# Reworking a minibinder against a DUF1579 family protein, change by change

The surface at stake here is a patch of aromatic and greasy side chains on the target's strands, rimmed by loops that carry charged and polar groups. The target is a DUF1579 family protein from Burkholderiales, and the binder is an 84-residue minibinder. Everything below, from the structures to the effects on binding, was predicted by computation; nothing was measured.

Target sequence: MKLTDLHARLLGAWQGEKRLWMEGEGGPVFASASRLVVTPVAKGSFLSFAYSWAFDGKAQEGQLIVGNDNEAGTASAAWGDSFHMNARLMVCEGGVEAPGIVSLTGHYAAPPGPDWGWRITLDLPTPDGLRIVMHNIEPSGTAHLAVQADFARAPSA

Starting binder: MARYRARVEFRDADGQLVEVTAEVDEDELRRGVIVEALLRDGDEEEEARVYLRLTDTGLRARVFTNDGQPLPPISADLSPVDDE

Co-folded model of the target and the binder:
Amino acid sequence: MKLTDLHARLLGAWQGEKRLWMEGEGGPVFASASRLVVTPVAKGSFLSFAYSWAFDGKAQEGQLIVGNDNEAGTASAAWGDSFHMNARLMVCEGGVEAPGIVSLTGHYAAPPGPDWGWRITLDLPTPDGLRIVMHNIEPSGTAHLAVQADFARAPSA
Amino acid sequence: MARYRARVEFRDADGQLVEVTAEVDEDELRRGVIVEALLRDGDEEEEARVYLRLTDTGLRARVFTNDGQPLPPISADLSPVDDE
């Protein structure tokens, strides 16, 4: 399923819970309420994912902008977040991995060593559910669960 | 409640060795906390965000940079802060 085929299912307001692992699976989980709004931007060429969350009682926000190439079956994104990418956008590339699953991977500097990877997965497990998962990827390729946000559709305003 | 001084050493984006410090309550350390840590050499306005969690086997730490995700520092340690 191409990303464009998912646009109607993604649009609108969502609410749920964002879970953060600072130390990977097996470490503590930091959970907070999260709201997400998905809107078309640039005349529908892209989707904007604007979301809120919190850590230790301090409000946080993030933005993901996603586009796709229907011919190539690929997708790209730019991501920023007040907690993570708060001075530099992460540019990600990817596409549809399976029906209802879009995977986007970017990289970030980790001096003095090689760049690390960061994978963002958009998952539509049910008609009314949206999941965003993120993995922190070592230069060796080992992936560590970092974020899982689970959303249901929000009531209409 | 016991307080600790955390010292965290890491390399910045230019490869320079940087040391930052913060004072933290034990309860916060046990839960996991992000604090604004100050440069060690005085009353500098510059600071780094650091994540700290005290476990039974030691101190876990991550340093936030503006260019990426929080990463392990070169070193991190705690010392008690006297109440006097």
């Amino acid at each position: 399923m191409k990303l464009t085929d998912l646009h109607a299912r993604l649009l609108g307001a969502w609410q749920g819970e964002k879970r953060l692992w600072m130390e990977g699976e097996g470490g503590p989980v930091f959970a907070s309420a999260s709201r997400l709004v998905v809107t078309p931007v640039a005349k529908g060429s892209f989707l904007s994912f604007a979301y809120s969350w919190a850590f230790d009682g301090k409000a946080q926000e993030g933005q993901l902008i996603v586009g796709n190439d229907n011919e190539a079956g690929t997708a790209s994104a730019a991501w920023g977040d007040s907690f993570h990418m708060n001075a530099r956008l992460m540019v990600c590339e990817g596409g549809v991995e399976a029906p209802g699953i879009v995977s986007l991977t970017g990289h970030y500097a980790a001096p003095p060593g090689p760049d690390w990877g960061w994978r963002i997965t958009l998952d539509l497990p049910t008609p009314d559910g949206l999941r965003i998962v993120m993995h922190n990827i070592e230069p060796s390729g080992t992936a560590h669960l970092a974020v899982q946000a689970d959303f249901a559709r929000a009531p209409s305003a | 409640m016991a307080r600790y001084r955390a010292r965290v050493e890491f390399r910045d984006a230019d490869g320079q060795l940087v040391e930052v410090t913060a004072e933290v309550d034990e309860d916060e350390l046990r839960r996991g906390v992000i604090v604004e840590a100050l440069l060690r050499d005085g009353d500098e306005e510059e600071e780094a965000r650091v994540y700290l969690r005290l476990t039974d086997t030691g101190l876990r730490a991550r340093v936030f940079t503006n260019d990426g995700q929080p990463l392990p520092p070169i070193s991190a340690d705690l010392s008690p802060v006297d109440d006097e």

In the starting model, the binder's Ile34 sat against the target's Phe55 and Phe83, and its Leu71 against the target's Ala110 and Trp116. Binder residues Arg53 and Arg60 both formed salt bridges with the target's Glu23. Each step below was tried on the best design so far, called the reference.

## 1. I34F and Q69F

Annotation for the binder: I34F and Q69F were predicted to make it bind the target better. Both became part of the reference. Gln69 had hydrogen-bonded to the target's His84; Phe69 gave that up but reached the target's Trp79, Met85 and Met90 while keeping Tyr108 and Trp118. Phe34 touched the target's Met22, Phe30 and Phe55. Larger aromatic side chains probably suited this greasy surface, though the two changes weren't separated.

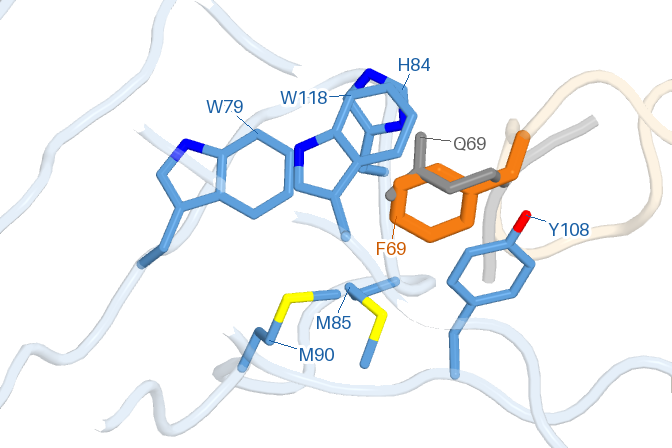
Close-up of Q69F, with the old side chain in gray, the new one in orange and target residues Trp79, His84, Met85, Met90, Tyr108 and Trp118 in blue. These views use one predicted model apiece and draw its polar contacts as dashes; only those that persist from model to model count as bonds in the text.

## 2. R11Y, D14R and L71S

Incorporating R11Y, D14R and L71S was predicted to reduce affinity by a large margin, so the reference stayed put. Leu71 had been lying against the target's Tyr108, Ala110 and Trp116, and Ser71 had no steady contact at all. A small, polar serine likely filled that spot poorly. Residue 11 met the target's Pro112 before and after, and residue 14 touched nothing steadily either way.

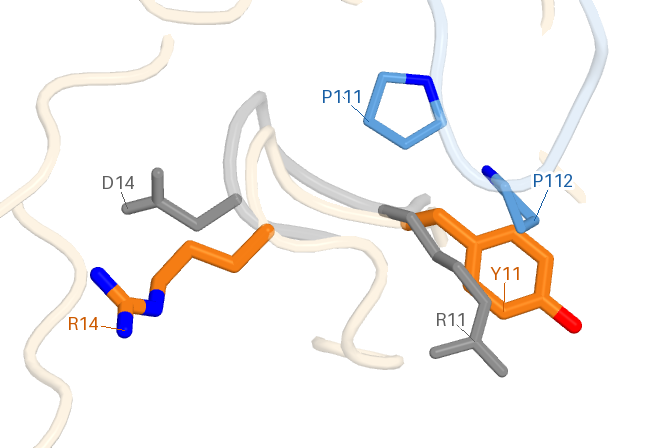
Close-up of R11Y and D14R near the target's Pro111 and Pro112.

## 3. R11Y and R49Y

Change: R11Y with R49Y. Predicted effect on the binder's hold on the target: tighter. Both were carried forward. Arg49 had been close to the target's Lys58, a like charge; Tyr49 hydrogen-bonded to that lysine instead and still covered the target's Phe55 and Phe83. Tyr11 kept the contact with the target's Pro112. Removing the charge clash may have helped, but the pair can't be split.

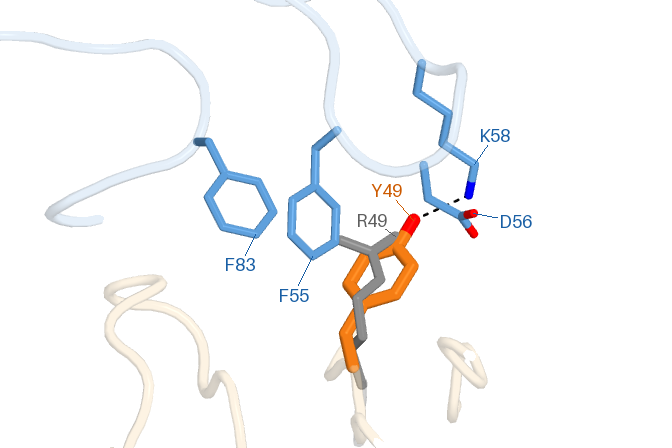
Close-up of R49Y with the target's Phe55, Asp56, Lys58 and Phe83.

## 4. Y49R, R53H and R62K

Annotation for the binder: Y49R, R53H and R62K were predicted to make it bind the target better, and all three joined the reference. Arg49 returned to the target's Phe55 and Phe83 without the hydrogen bond to Lys58. His53 swapped a salt bridge with the target's Glu23 for a hydrogen bond, while packing against Glu23 and Pro28. Lys62 kept its side-chain bond to the backbone of the target's Met22. The contacts don't show which change mattered.

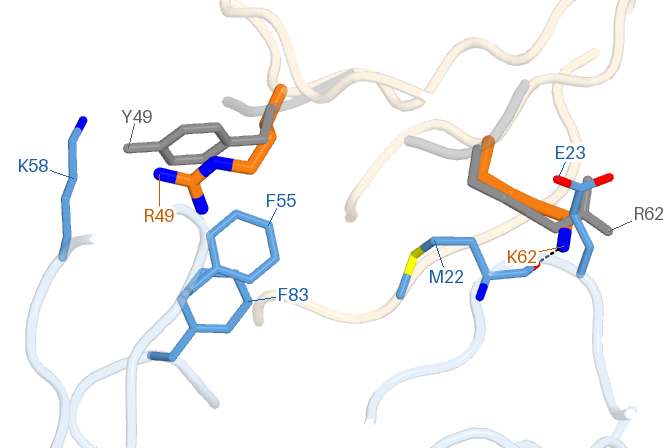
Close-up of Y49R and R62K with the target's Met22, Glu23, Phe55, Lys58 and Phe83.

## 5. Y11Q, K62M and D67A

Incorporating Y11Q, K62M and D67A was predicted to reduce affinity sharply, and the reference was kept. Met62 lost the hydrogen bond to the target's Met22 backbone, as a side chain with no charge or N–H group would. Ala67 lost the salt bridge with the target's Arg88 and the side-chain bond to Asn86, keeping only a backbone pairing with Met85. Gln11 still met the target's Pro112. Blame can't be divided among the three.

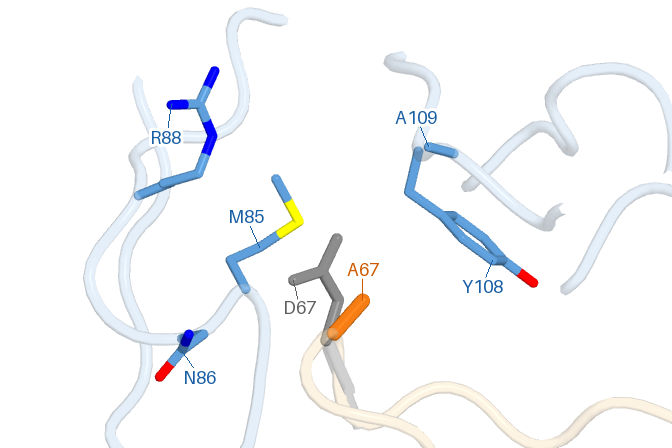
Close-up of D67A with the target's Met85, Asn86, Arg88, Tyr108 and Ala109.

## 6. N66D and D67S

Change: N66D with D67S. Predicted effect on the binder's hold on the target: neither tighter nor looser. The reference didn't move. Asp66 lost a backbone hydrogen bond to the target's Asn86, and Ser67 lost the salt bridge with Arg88. Ser67 did keep its backbone bonds to the target's His84 and Met85, which may be why the loop tolerated the swap.

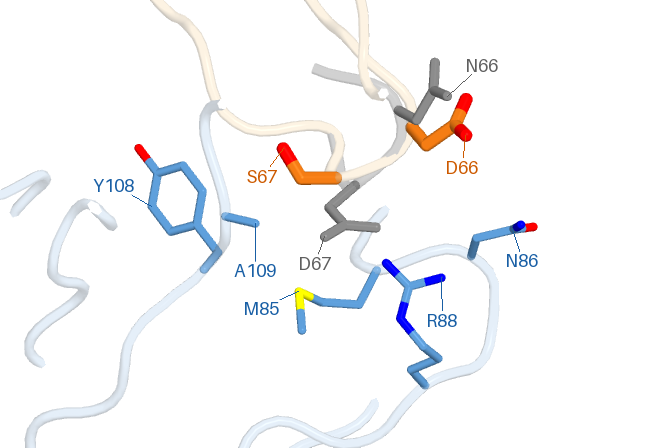
Close-up of D67S and N66D with the target's Met85, Asn86, Arg88, Tyr108 and Ala109.

## 7. D67R, P70R and L71M

Annotation for the binder: D67R, P70R and L71M were predicted to make it bind the target much worse, and none was kept. The whole pose shifted. Arg67 traded a salt bridge with the target's Arg88 for a like charge beside it, a plausible source of repulsion. Arg70 lost the backbone bond to the target's Asn136, and Met71 left Tyr108 and Trp116 for Ala110 and Pro111.

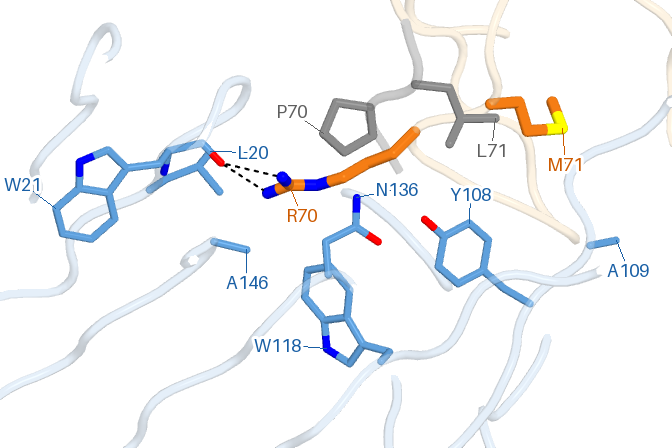
Close-up of P70R and L71M with the target's Leu20, Trp21, Tyr108, Ala109, Trp118, Asn136 and Ala146.

## 8. F64Y and D67E

Incorporating F64Y and D67E was predicted to reduce affinity by a wide margin, leaving the reference as it was. Tyr64 held the same target neighbors as Phe64: Met22, Phe55 and Phe83. Glu67 kept the salt bridge with the target's Arg88 but lost the bonds to His84 and Asn86. Tyrosine's extra hydroxyl may have sat badly among greasy neighbors, yet the contacts alone don't account for so large a drop.

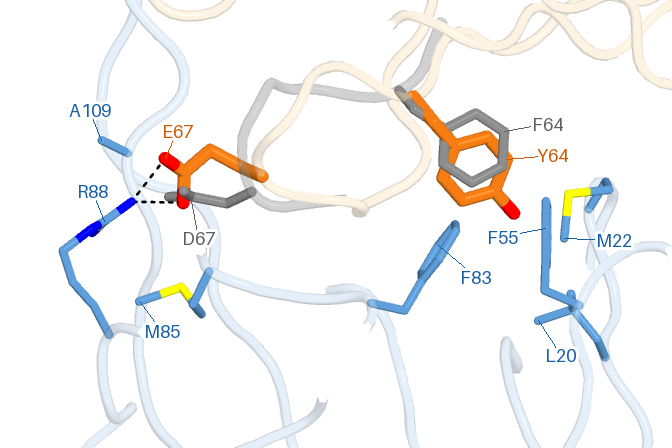
Close-up of D67E and F64Y with the target's Leu20, Met22, Phe55, Phe83, Met85, Arg88 and Ala109.

## 9. G32Y, Y51F and P70Y

Change: G32Y, Y51F and P70Y together. Predicted effect on the binder's hold on the target: far looser. The reference stood. Tyr32 gained contacts with the target's Phe30 and Asp56, but the binder's Phe34 lost Met22, Phe30 and Asp56. Phe51, lacking a hydroxyl, could no longer hydrogen-bond to the target's Glu23. Tyr70 moved to His84 and Trp118, away from Met22 and Asn136. A bulky residue 32 may have crowded Phe34.

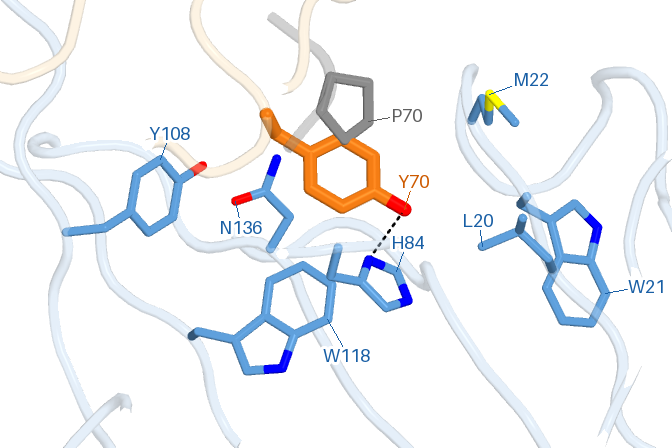
Close-up of P70Y with the target's Leu20, Trp21, Met22, His84, Tyr108, Trp118 and Asn136.

## 10. D67M, G68V and F69M

Annotation for the binder: D67M, G68V and F69M were predicted to make it bind the target far worse, so they were dropped. Met67 packed against the target's Met85, Arg88, Leu89 and Met90, but the backbone bonds from residues 67 and 68 disappeared. Met69 still touched Trp79, His84, Tyr108 and Trp118, though no longer Met85 or Met90. The added greasy contact evidently didn't make up for the losses.

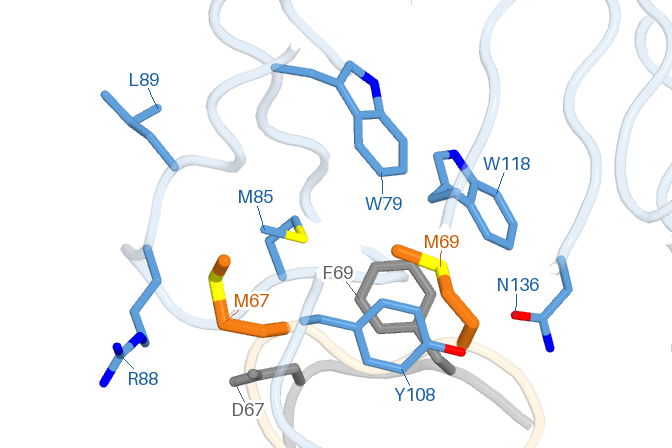
Close-up of F69M and D67M with the target's Trp79, Met85, Arg88, Leu89, Tyr108, Trp118 and Asn136.

## 11. Y11F and R49K

Incorporating Y11F and R49K was predicted not to alter affinity noticeably, and the reference was retained. Phe11 met the target's Pro112 just as Tyr11 had, and Lys49 lay on Phe55 and Phe83 just as Arg49 had. Each swap preserved the general character of the side chain, aromatic in one case and positively charged in the other, which fits the flat result.

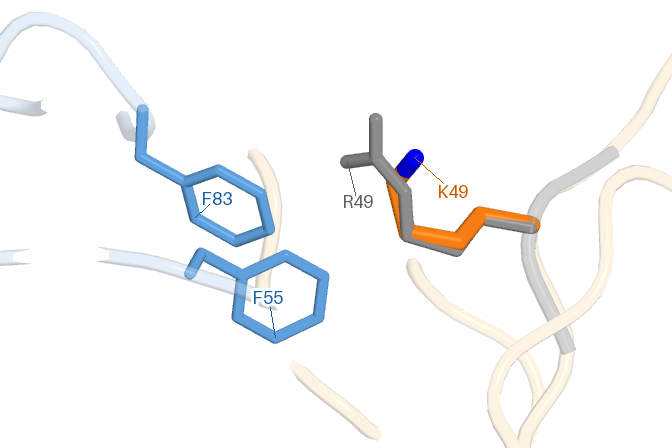
Close-up of R49K with the target's Phe55 and Phe83.

## 12. F64Y and F69Y

Change: F64Y with F69Y. Predicted effect on the binder's hold on the target: much looser. The reference remained. The model couldn't place this version reliably, so there are no new contacts to compare. In the reference, Phe64 and Phe69 both sat among mostly greasy target residues, where two added hydroxyls may have been unwelcome.

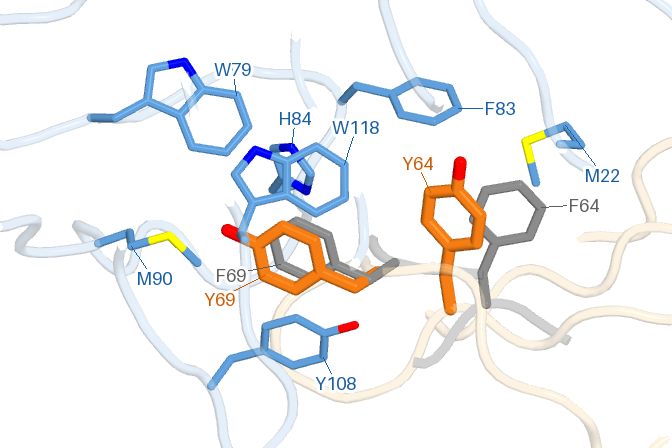
Close-up of F69Y and F64Y with the target's Met22, Trp79, Phe83, His84, Met90, Tyr108 and Trp118.

## 13. F34W and P72L

Annotation for the binder: F34W and P72L were predicted to make it bind the target far worse, and the reference was unchanged. Again, no trustworthy placement came out. Phe34 had touched the target's Met22, Phe30, Phe55 and Asp56, and Pro72 had rested on Trp116. Tryptophan may simply have been too large for the first site, but P72L could share the blame.

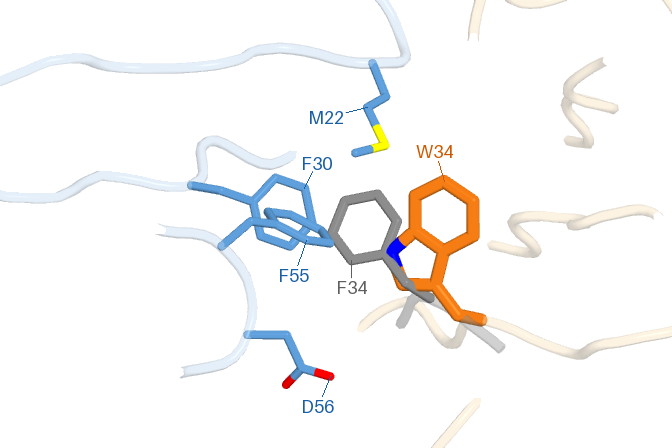
Close-up of F34W with the target's Met22, Phe30, Phe55 and Asp56.

## 14. Y11D and F34W

Incorporating Y11D and F34W was predicted to reduce affinity heavily, and neither was adopted. This version also lacked a dependable pose. Asp11 put a small, charged group where an aromatic ring had met the target's Pro112, and Trp34 raised the same question of size as before. The two effects can't be told apart.

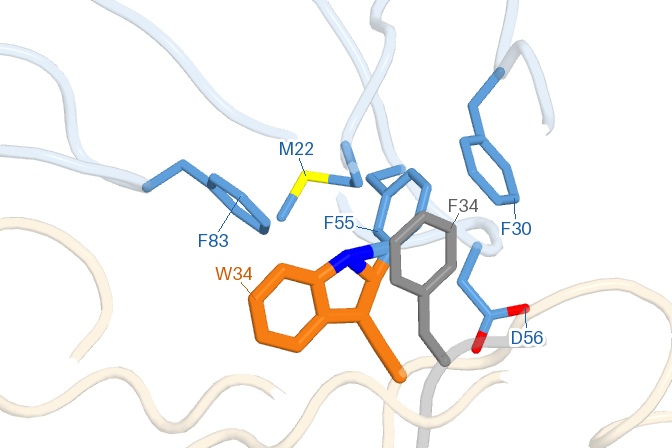
Close-up of F34W with the target's Met22, Phe30, Phe55, Asp56 and Phe83.

## 15. Y51F and K62R

Change: Y51F with K62R. Predicted effect on the binder's hold on the target: far looser. The reference held. Phe51 kept its greasy contacts but lost the hydrogen bond to the target's Glu23, since it has no hydroxyl. Arg62 made only slight contact with Met22 and Glu23, without the backbone bond Lys62 had formed. Arginine had made that bond in the starting design, so the loss isn't inherent to arginine.

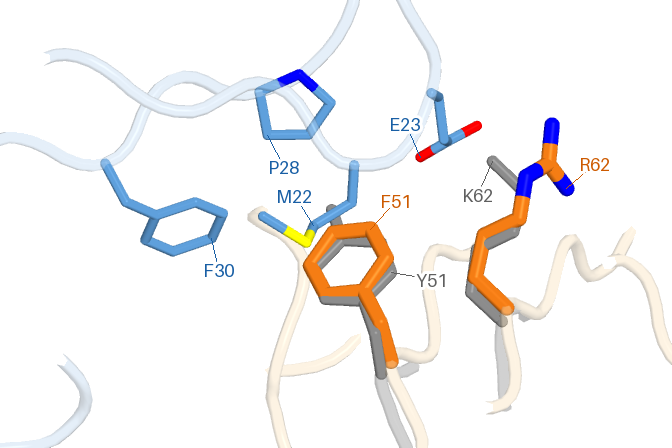
Close-up of Y51F and K62R with the target's Met22, Glu23, Pro28 and Phe30.

## 16. G32R and R49K

Annotation for the binder: G32R and R49K were predicted to make it bind the target much worse, so the reference stayed. Lys49 formed a salt bridge with the target's Asp56 but left Phe55 and Phe83. Arg32 packed on Pro28 and Phe30, while Phe34 lost Asp56. Since R49K had been harmless alongside Y11F, suspicion falls on the large, charged Arg32, though an interplay between the two remains possible.

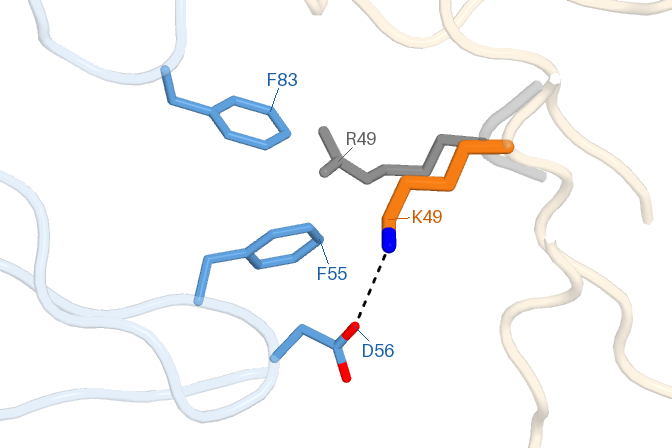
Close-up of R49K with the target's Phe55, Asp56 and Phe83.

## The final design

The best design was the one reached at step 4, predicted to bind far better than the start. It differs by R11Y, I34F, R53H, R62K and Q69F.

Final binder: MARYRARVEFYDADGQLVEVTAEVDEDELRRGVFVEALLRDGDEEEEARVYLHLTDTGLRAKVFTNDGFPLPPISADLSPVDDE

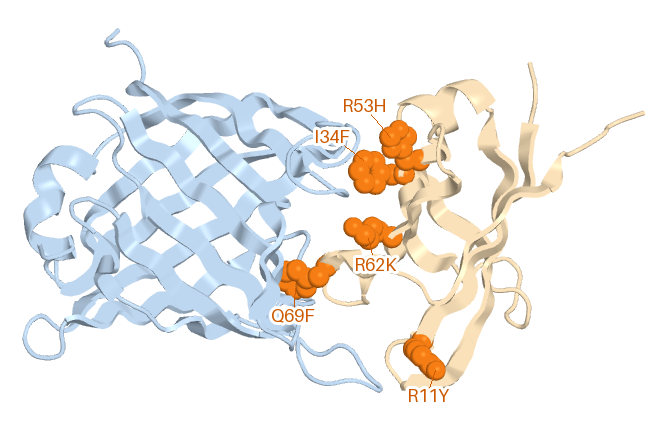
The whole final complex, with the target in pale blue, the binder in pale orange and the side chains that differ from the start as orange spheres.

## What this target wants from a binder

The predictions favor phenylalanine at binder positions 34, 64 and 69, facing the target's aromatic and methionine-rich patch. Tryptophan at 34, tyrosine at 64, and tyrosine or methionine at 69 appeared only in versions that fell sharply, always with other changes. Leucine at 71 suits the target's Tyr108, Ala110 and Trp116; serine and methionine there came with large losses.

Around the target's Glu23, they favor Tyr51 with its hydroxyl, along with His53 and the never-altered Arg60. Lys62 is worth keeping for its bond to the Met22 backbone. Position 49 is more forgiving, having accepted arginine, tyrosine and, in one pairing, lysine. An aromatic residue at 11 suits the target's Pro112.

In the loop at 66 to 68, backbone bonds to the target's His84 and Met85 look more valuable than the Asp67 side chain, since serine was tolerated. That is a tendency rather than a rule: step 3 improved even without the His84 bond from residue 67. The predictions also favor leaving Gly32 and Pro70 alone, as bulky replacements at either appeared only in much weaker versions.